# Designing a nanobody against a glutathione S-transferase domain

The target was a glutathione S-transferase domain-containing protein from Nostocales, and the sequence used may be just one domain of it. The site combined a helical face rich in glutamate and hydrophobic side chains with neighbouring strands and loops.

Target sequence: MNRTLYYHQQSNFLLKIRILLAEKNLDCELFEINLANKPPEFIKISPIGQVPVFVDEDGTVIWDSTLIAEYLDETYPQRSLLPKRFPHTA

Starting nanobody, 120 residues: QVQLQESGGGLVQAGGSLRLSCAASGSTFRIFYTGWYRQAPGKEREFVAGIFRRGRERYADSVKGRFTISRDNDTVYLQMNSLKPEDTAVYYCAAILRGRVYDIDGGFYWGQGTQVTVSS

Predicted structure:
């Protein structure tokens, strides 16, 4: 399953998310949504039709713009940014 | 599946405090994030505060410094201090689960809501 970020317009939020994806080496399709003519496949994952929406490879869907960046940091932490010197299970 | 039950709402005078609880049951190990949202009459539902399973907290600008979110096992709390009449709303907790789920609204499992009324 692929990663997809649905968005409407360029914004500081979108730029921040693109940087995070690149720094974490996360492949992600960016899909621009025309709010006046939303595709049926988008409505299936966001019945309220709002953007942005992020869909992860495991099917997780996040539509709150304040959450997407935090989700990526929690889910895909960079190992070199936070030294975990002695993780028994990491 | 996950069920969320809010409690702790009520009537309070401006400047007062309330503590909301969101108790989760079911497949709670899948919960990645729990948030509080609110909806005043005639308005859209808006974000208030949220907490990730690993403990990171998020707050709307309108509540920073007054509200505190916390978690104890499967219960998430919202401590609301210095309440104002504009905080009057139905408060909902919502959870995001990892992996594909079919019975969600906008990516969230929602509770039933609890009324908070702040009188002047």
């Amino acid at each position: 399953m692929n990663r997809t970020l649905y968005y409407h317009q360029q914004s500081n939020f979108l730029l921040k998310i693109r940087i995070l994806l690149a720094e974490k080496n996360l492949d992600c399709e960016l899909f621009e949504i025309n709010l006046a003519n939303k595709p049926p496949e988008f409505i299936k994952i966001s019945p309220i039709g709002q953007v942005p929406v992020f869909v992860d490879e495991d099917g997780t869907v996040i539509w709150d713009s304040t959450l997407i960046a935090e989700y990526l940091d929690e889910t895909y932490p960079q190992r070199s940014l936070l030294p975990k010197r002695f993780p028994h299970t990491a | 599946q996950v069920q969320l039950q809010e409690s702790g709402g009520g009537l309070v005078q401006a400047g007062g405090s309330l503590r909301l609880s969101c108790a989760a049951s079911g497949s709670t190990f899948r919960i990645f994030y729990t948030g509080w949202y609110r909806q005043a009459p005639g308005k859209e539902r808006e974000f208030v505060a949220g907490i990730f399973r690993r403990g990171r907290e998020r707050y709307a600008d309108s509540v920073k410094g007054r509200f505190t979110i916390s978690r104890d096992n499967d219960t998430v709390y919202l401590q609301m201090n210095s309440l104002k009449p504009e905080d009057t709303a139905v408060y909902y907790c919502a959870a995001i689960l990892r992996g594909r789920v079919y019975d969600i609204d906008g990516g969230f499992y929602w509770g039933q809501g609890t009324q908070v009324t702040v009188s002047s």

Nothing was measured in a lab: every structure and outcome was a computed prediction. Numbering runs sequentially along each chain and follows no antibody scheme.

At the start, binder F32, Y33 and F52 lay against the helix carrying target L67, E70, Y71 and E74, while binder R54, R56 and R58 formed salt bridges to its glutamates. CDR3 reached target D58, T60, I62 and T75. In each round, a script mutated the best design so far, called the incumbent.

## 1. Positions 56 and 57

With R to K at position 56 and E to T at position 57, both in CDR2, predicted binding stayed put. Binder R56 had formed salt bridges with target E70 and E74, and lysine kept only the first, suggesting that the second was dispensable. Binder position 57 made no steady contact either way. The starting design remained the incumbent.

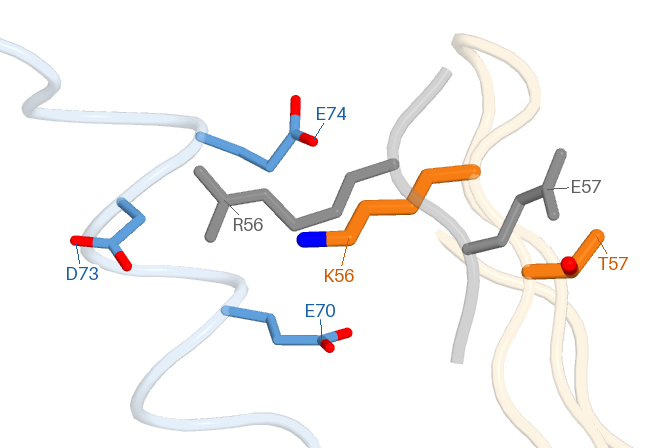
R to K at position 56 and E to T at position 57 near target E70, D73 and E74, with old side chains gray, new ones orange and target residues blue. The close-ups each come from a single predicted structure, whose polar contacts are dashed; the text counts only contacts that most of the models share.

## 2. Positions 98 and 106

After R to Y at position 98 and G to I at position 106, the binder was predicted to hold the target more loosely than the incumbent did. In CDR3, R98 had hydrogen-bonded to target T75, while G106 had no steady contact. The variant could not be placed reliably. Losing arginine or stiffening the loop might have been responsible, and neither mutation was kept.

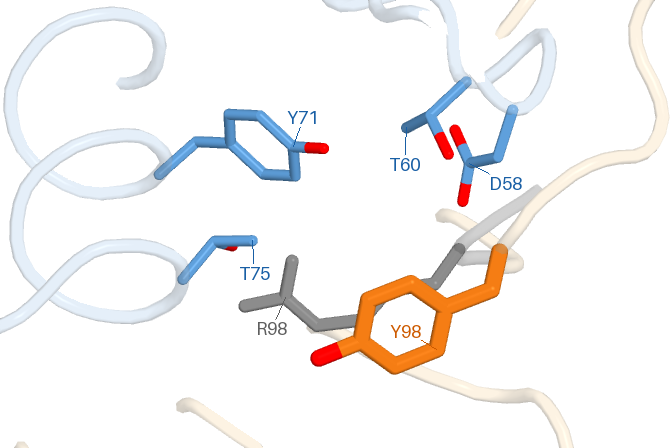
R to Y at position 98, with target D58, T60, Y71 and T75.

## 3. Positions 99 and 100

Per the model, G to D at position 99 with R to Y at position 100 probably lowered affinity. Both CDR3 residues had made backbone hydrogen bonds, G99 to target T60 and R100 to target D58. No trustworthy pose emerged. Aspartate may have restricted the loop or been repelled by target D58, though tyrosine could also have been at fault. Both were dropped.

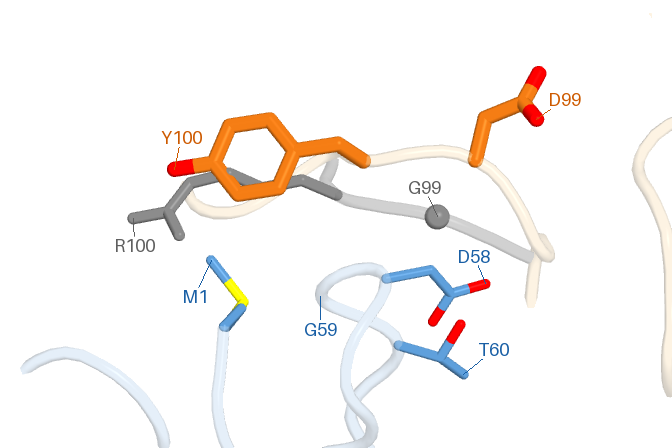
G to D at position 99 and R to Y at position 100, laid onto the earlier pose beside target D58, G59 and T60.

## 4. Positions 32 and 98

Computed binding went down with F to R at position 32 and R to E at position 98. Binder F32, in CDR1, had rested against target Y71 and E74, and binder R98 had bonded to target T75. The variant's placement was uncertain, but removing an aromatic ring and adding negative charge near an acidic surface were both plausible costs. The incumbent stayed.

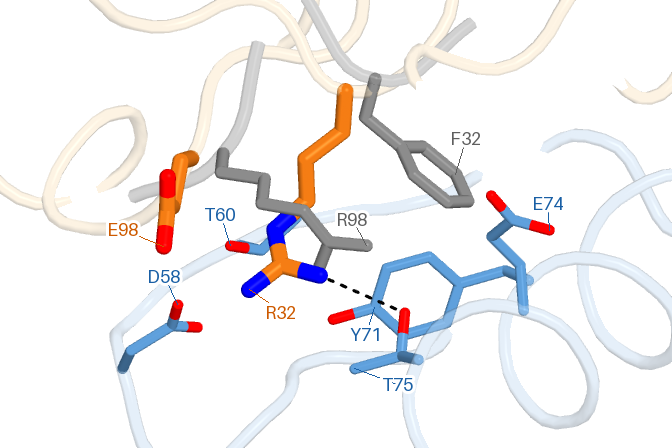
F to R at position 32 and R to E at position 98, with target Y71, E74 and T75.

## 5. Positions 100 and 101

After R to N at position 100 and V to Y at position 101, the modelled binder held on far more tightly than the incumbent. Position 100 traded its backbone bond with target D58 for one with G59, and also touched target V61 and bonded to its backbone. Binder V101 had made no steady contact, whereas tyrosine nestled against target M1, I45, G59 and V61 and added another backbone bond to G59.

Elsewhere, binder R58 gained contact with target L67, and binder R98 lost its bond to target T75. Covering a hydrophobic patch while pairing with a strand edge probably explained the gain, though the mutations were not tested separately. This design became the incumbent.

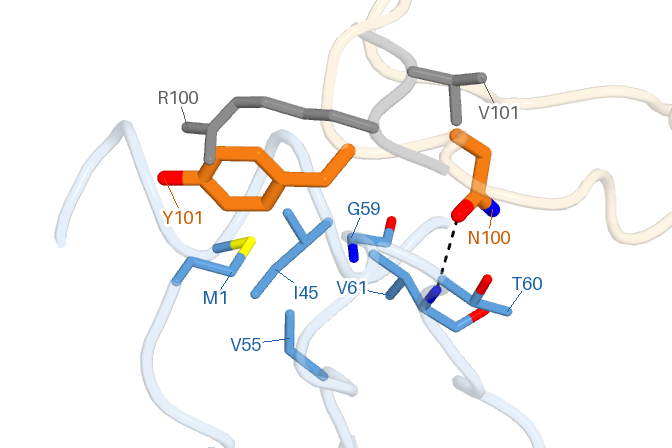
R to N at position 100 and V to Y at position 101 near target M1, I45, G59 and V61, with the old binder laid onto the new pose.

## 6. Positions 32, 58, 101 and 102

Per the model, F to N at position 32, R to H at position 58, Y to E at position 101 and Y to V at position 102 probably lowered affinity sharply. Three interface aromatics disappeared, including binder Y102, which had touched target M1. So did the arginine that had hydrogen-bonded to target T66 and paired with target E70. Glutamate seemed ill suited to the hydrophobic patch under binder Y101, but no dependable pose showed which change mattered. All were discarded.

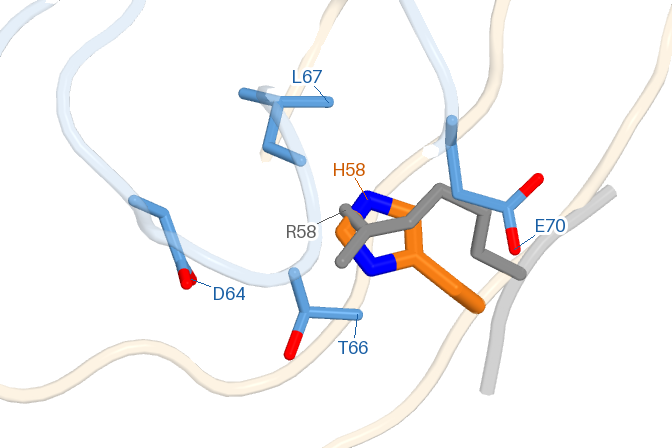
R to H at position 58, with target D64, T66, L67 and E70.

## 7. Positions 33 and 52

With Y to D at position 33 and F to L at position 52, predicted binding fell steeply. Binder Y33 had covered target L67, and binder F52 had spanned target L67, E70, Y71 and E74. The variant found no convincing placement. Aspartate may have put an unwelcome charge against the leucine, although this round could not separate the two mutations. Neither was carried forward.

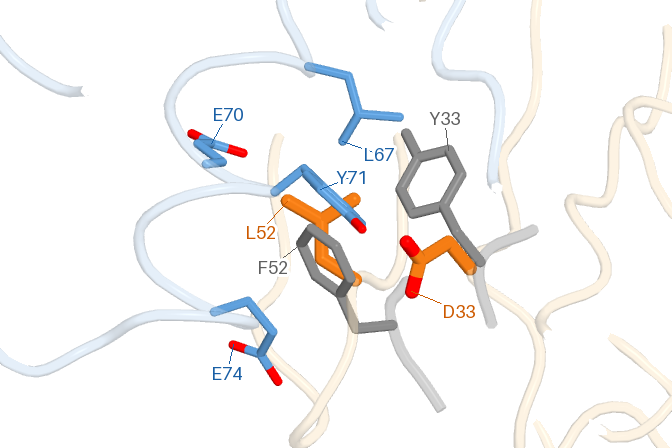
Y to D at position 33 and F to L at position 52, laid onto the earlier pose beside target L67, E70, Y71 and E74.

## 8. Positions 33 and 100

After Y to K at position 33 and N to Y at position 100, the binder was expected to hold on much more loosely than the incumbent. Its pose was unresolved. Lysine may have covered target L67 poorly, and a rigid ring at binder position 100 may have disturbed the bonds to target G59 and V61. The incumbent was retained.

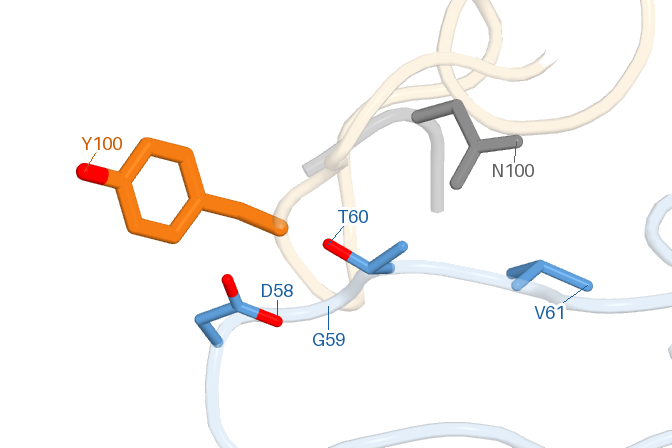
N to Y at position 100, laid onto the earlier pose beside target D58, G59, T60 and V61.

## 9. Positions 97 and 99

Per the model, L to I at position 97 with G to S at position 99 probably caused a large drop in affinity. Binder L97 had only grazed target T60, to which the backbone of binder G99 was bonded. With no reliable pose, the cause stayed open. The loop may have needed glycine's conformational freedom, consistent with round 3, or branched isoleucine may have strained it. Both mutations were rejected.

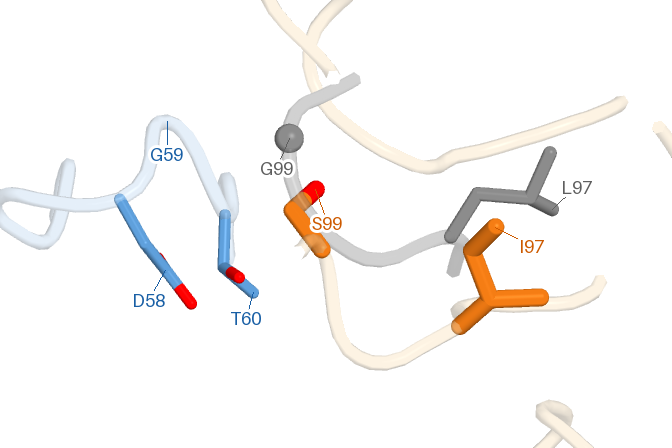
L to I at position 97 and G to S at position 99, with target D58, G59 and T60.

## 10. Positions 52 and 97

Predicted binding went down with F to R at position 52 and L to Q at position 97. Arginine formed salt bridges with target E70 and E74 and bonded to the E70 backbone, but gave up phenylalanine's contacts with target L67 and Y71. Glutamine, like leucine, only brushed target T60. Among other shifts, binder R98 regained target T75 and binder Y37 lost its bond to target D64. Extra charge pairs apparently brought no net benefit in an already arginine-rich CDR2, and the incumbent stood.

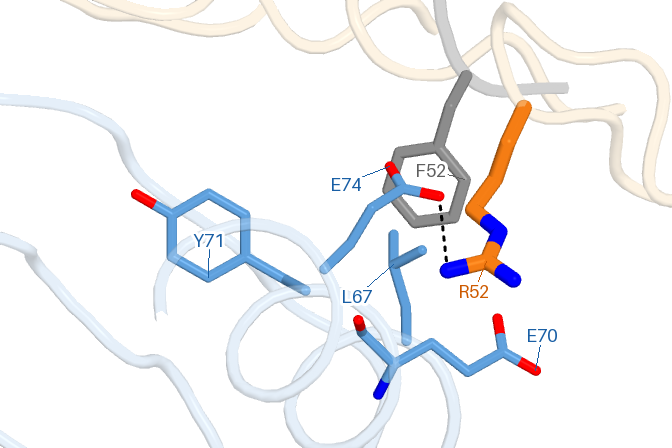
F to R at position 52, with target L67, E70, Y71 and E74.

## 11. Positions 33, 100, 101 and 108

After Y to N at position 33, N to Y at position 100, Y to H at position 101 and F to Y at position 108, the predicted hold was far looser than the incumbent's. Binder F108, in CDR3, had lain along target K44, I45, S46 and P47. The other mutations altered residues facing target L67 and the patch around V61. The model could not settle on a pose, so blame could not be assigned. None was kept.

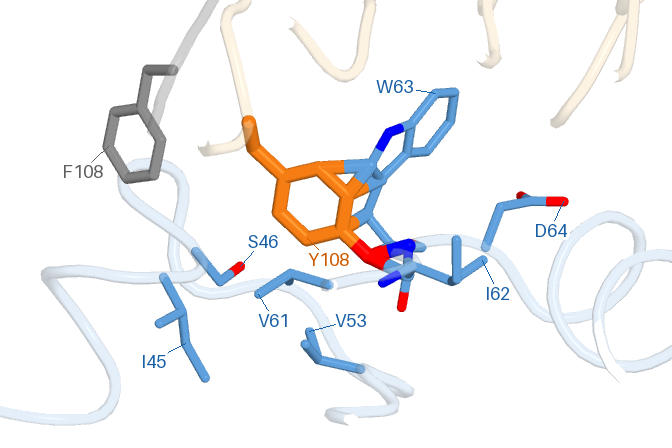
F to Y at position 108, with target I45, S46, V61, I62 and W63.

## 12. Positions 32, 52, 58 and 108

Per the model, F to W at position 32, F to L at position 52, R to Y at position 58 and F to N at position 108 probably boosted affinity. Binder W32 kept target Y71 and E74, reached I62 and L67 as well, and hydrogen-bonded to E74. Binder L52 only skimmed the helix, so the larger tryptophan may have compensated for the smaller leucine.

Binder Y58 leaned on target T66 and E70, replacing the salt bridge to E70 with a hydrogen bond. Binder N108 touched target P47 and bonded to the backbone of target K44. Meanwhile, binder Y37 switched its bond from target D64 to W63, and binder R98 paired with target E74. No single mutation could be credited, and all four entered the new incumbent.

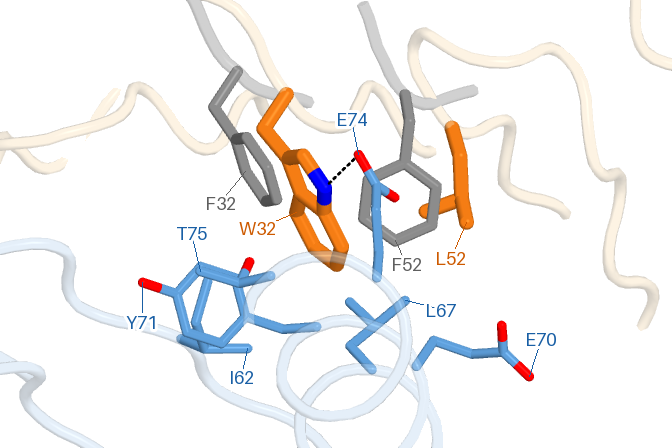
F to W at position 32 and F to L at position 52, with target I62, L67, E70, Y71 and E74.

## 13. Positions 56 and 103

With R to K at position 56 and D to P at position 103, computed binding was essentially unchanged. Lysine preserved the salt bridge to target E70. Binder D103, in CDR3, had lacked a steady contact, and proline just brushed target K44. Binder R98 gained contact with target Y71, while binder W32 lost target I62 and binder N100 lost its bonds to target G59 and V61. The incumbent was not replaced.

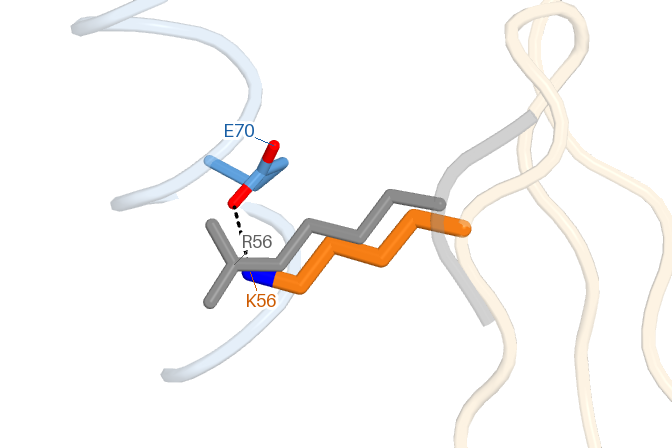
R to K at position 56, with target E70.

## 14. Positions 32, 97, 100 and 108

After W to Y at position 32, L to Y at position 97, N to Y at position 100 and N to W at position 108, the binder was predicted to hold on far more loosely than the incumbent. No credible pose was found. Tyrosine may have covered less of the helix than tryptophan, and three bulky rings may have crowded CDR3 near target T60, V61 and P47. Every variant with binder Y100 had fared poorly, though always alongside other mutations. This one was also set aside.

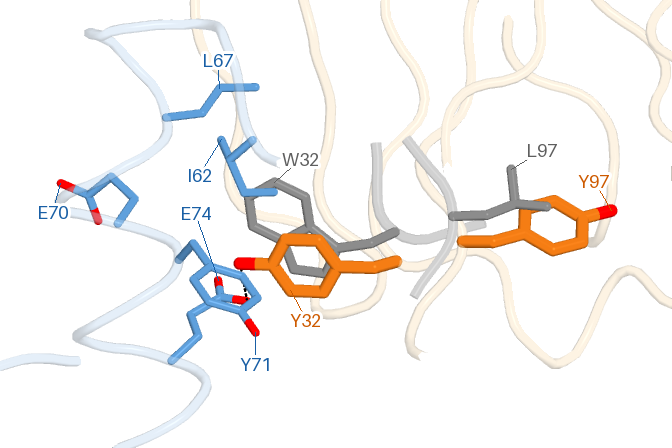
W to Y at position 32 and L to Y at position 97, with target I62, L67, Y71 and E74.

## 15. Positions 56 and 100

Per the model, R to K at position 56 with N to G at position 100 probably raised affinity. Lysine again kept the salt bridge to target E70. Glycine retained the backbone bond with target G59 but gave up asparagine's contacts with V61. Binder Y102 gained contact with target D58, and binder W32 lost target I62.

Lysine had appeared in two neutral rounds, so glycine was the likelier contributor, perhaps by easing the turn, although it was never tested alone. This pair became part of the new incumbent.

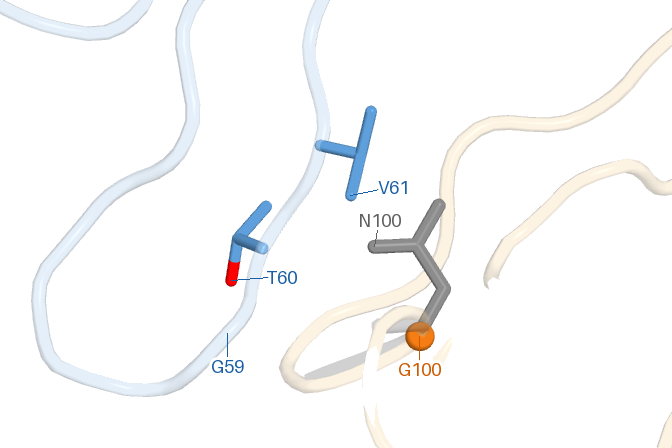
N to G at position 100, with target G59, T60 and V61.

## 16. Positions 30 and 103

Predicted binding went down with R to N at position 30, in CDR1, and D to P at position 103. Neither position steadily touched the target before or after. Binder R98 gained target Y71, but binder G100 lost its bond with target G59, and binder Y101 left target I45 and V61. Proline may have reshaped the loop, yet round 13 had tolerated it, so the loss of arginine or the changed loop context may have mattered. Neither mutation was kept.

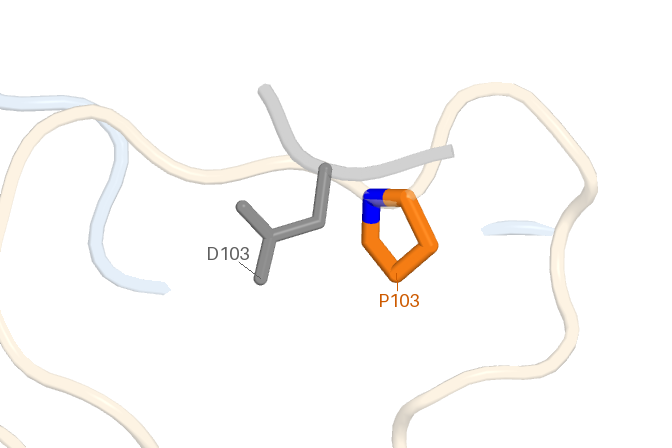
D to P at position 103, with no target residue close enough to be drawn.

## What the target wanted from a binder

The best design came from round 15. It carried W32, L52, K56, Y58, G100, Y101 and N108, and was predicted to bind far better than the start, with a confidently modelled interface.

Final sequence: QVQLQESGGGLVQAGGSLRLSCAASGSTFRIWYTGWYRQAPGKEREFVAGILRRGKEYYADSVKGRFTISRDNDTVYLQMNSLKPEDTAVYYCAAILRGGYYDIDGGNYWGQGTQVTVSS

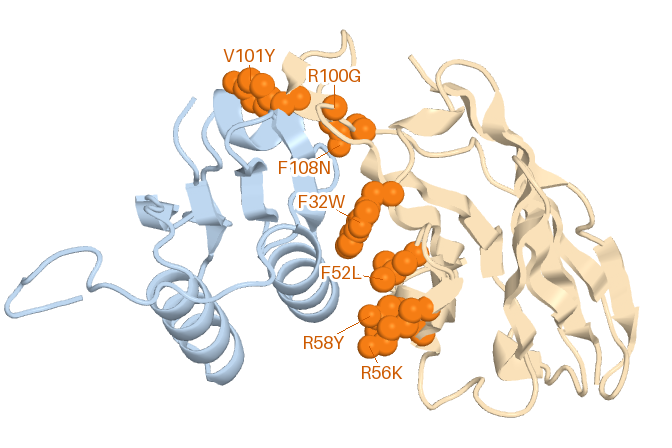
The whole final complex, with the target pale blue, the binder pale orange and side chains that differ from the start as orange spheres.

On the helix, the predictions favored aromatics at binder positions 32 and 33: tryptophan across target L67, E70, Y71 and E74, and tyrosine over L67. Leucine sufficed at binder position 52 in the company of W32 and Y58. Binder R54, K56 and R98 supplied positive charge for target E70 and E74, with lysine or arginine acceptable at position 56.

Along the strands, they favored binder G99 and G100 making backbone bonds to target T60 and G59, followed by Y101 covering target M1, I45 and V61. Binder I96 covered target I62 and W63, and binder N108 offered a polar contact to the target K44 backbone.

The predictions disfavored designs with small polar or charged replacements at binder positions 32 and 33, arginine at 52, replacements for G99, R98 or Y101, or tyrosine at 100. Because mutations always came in groups, each of these preferences remained an inference.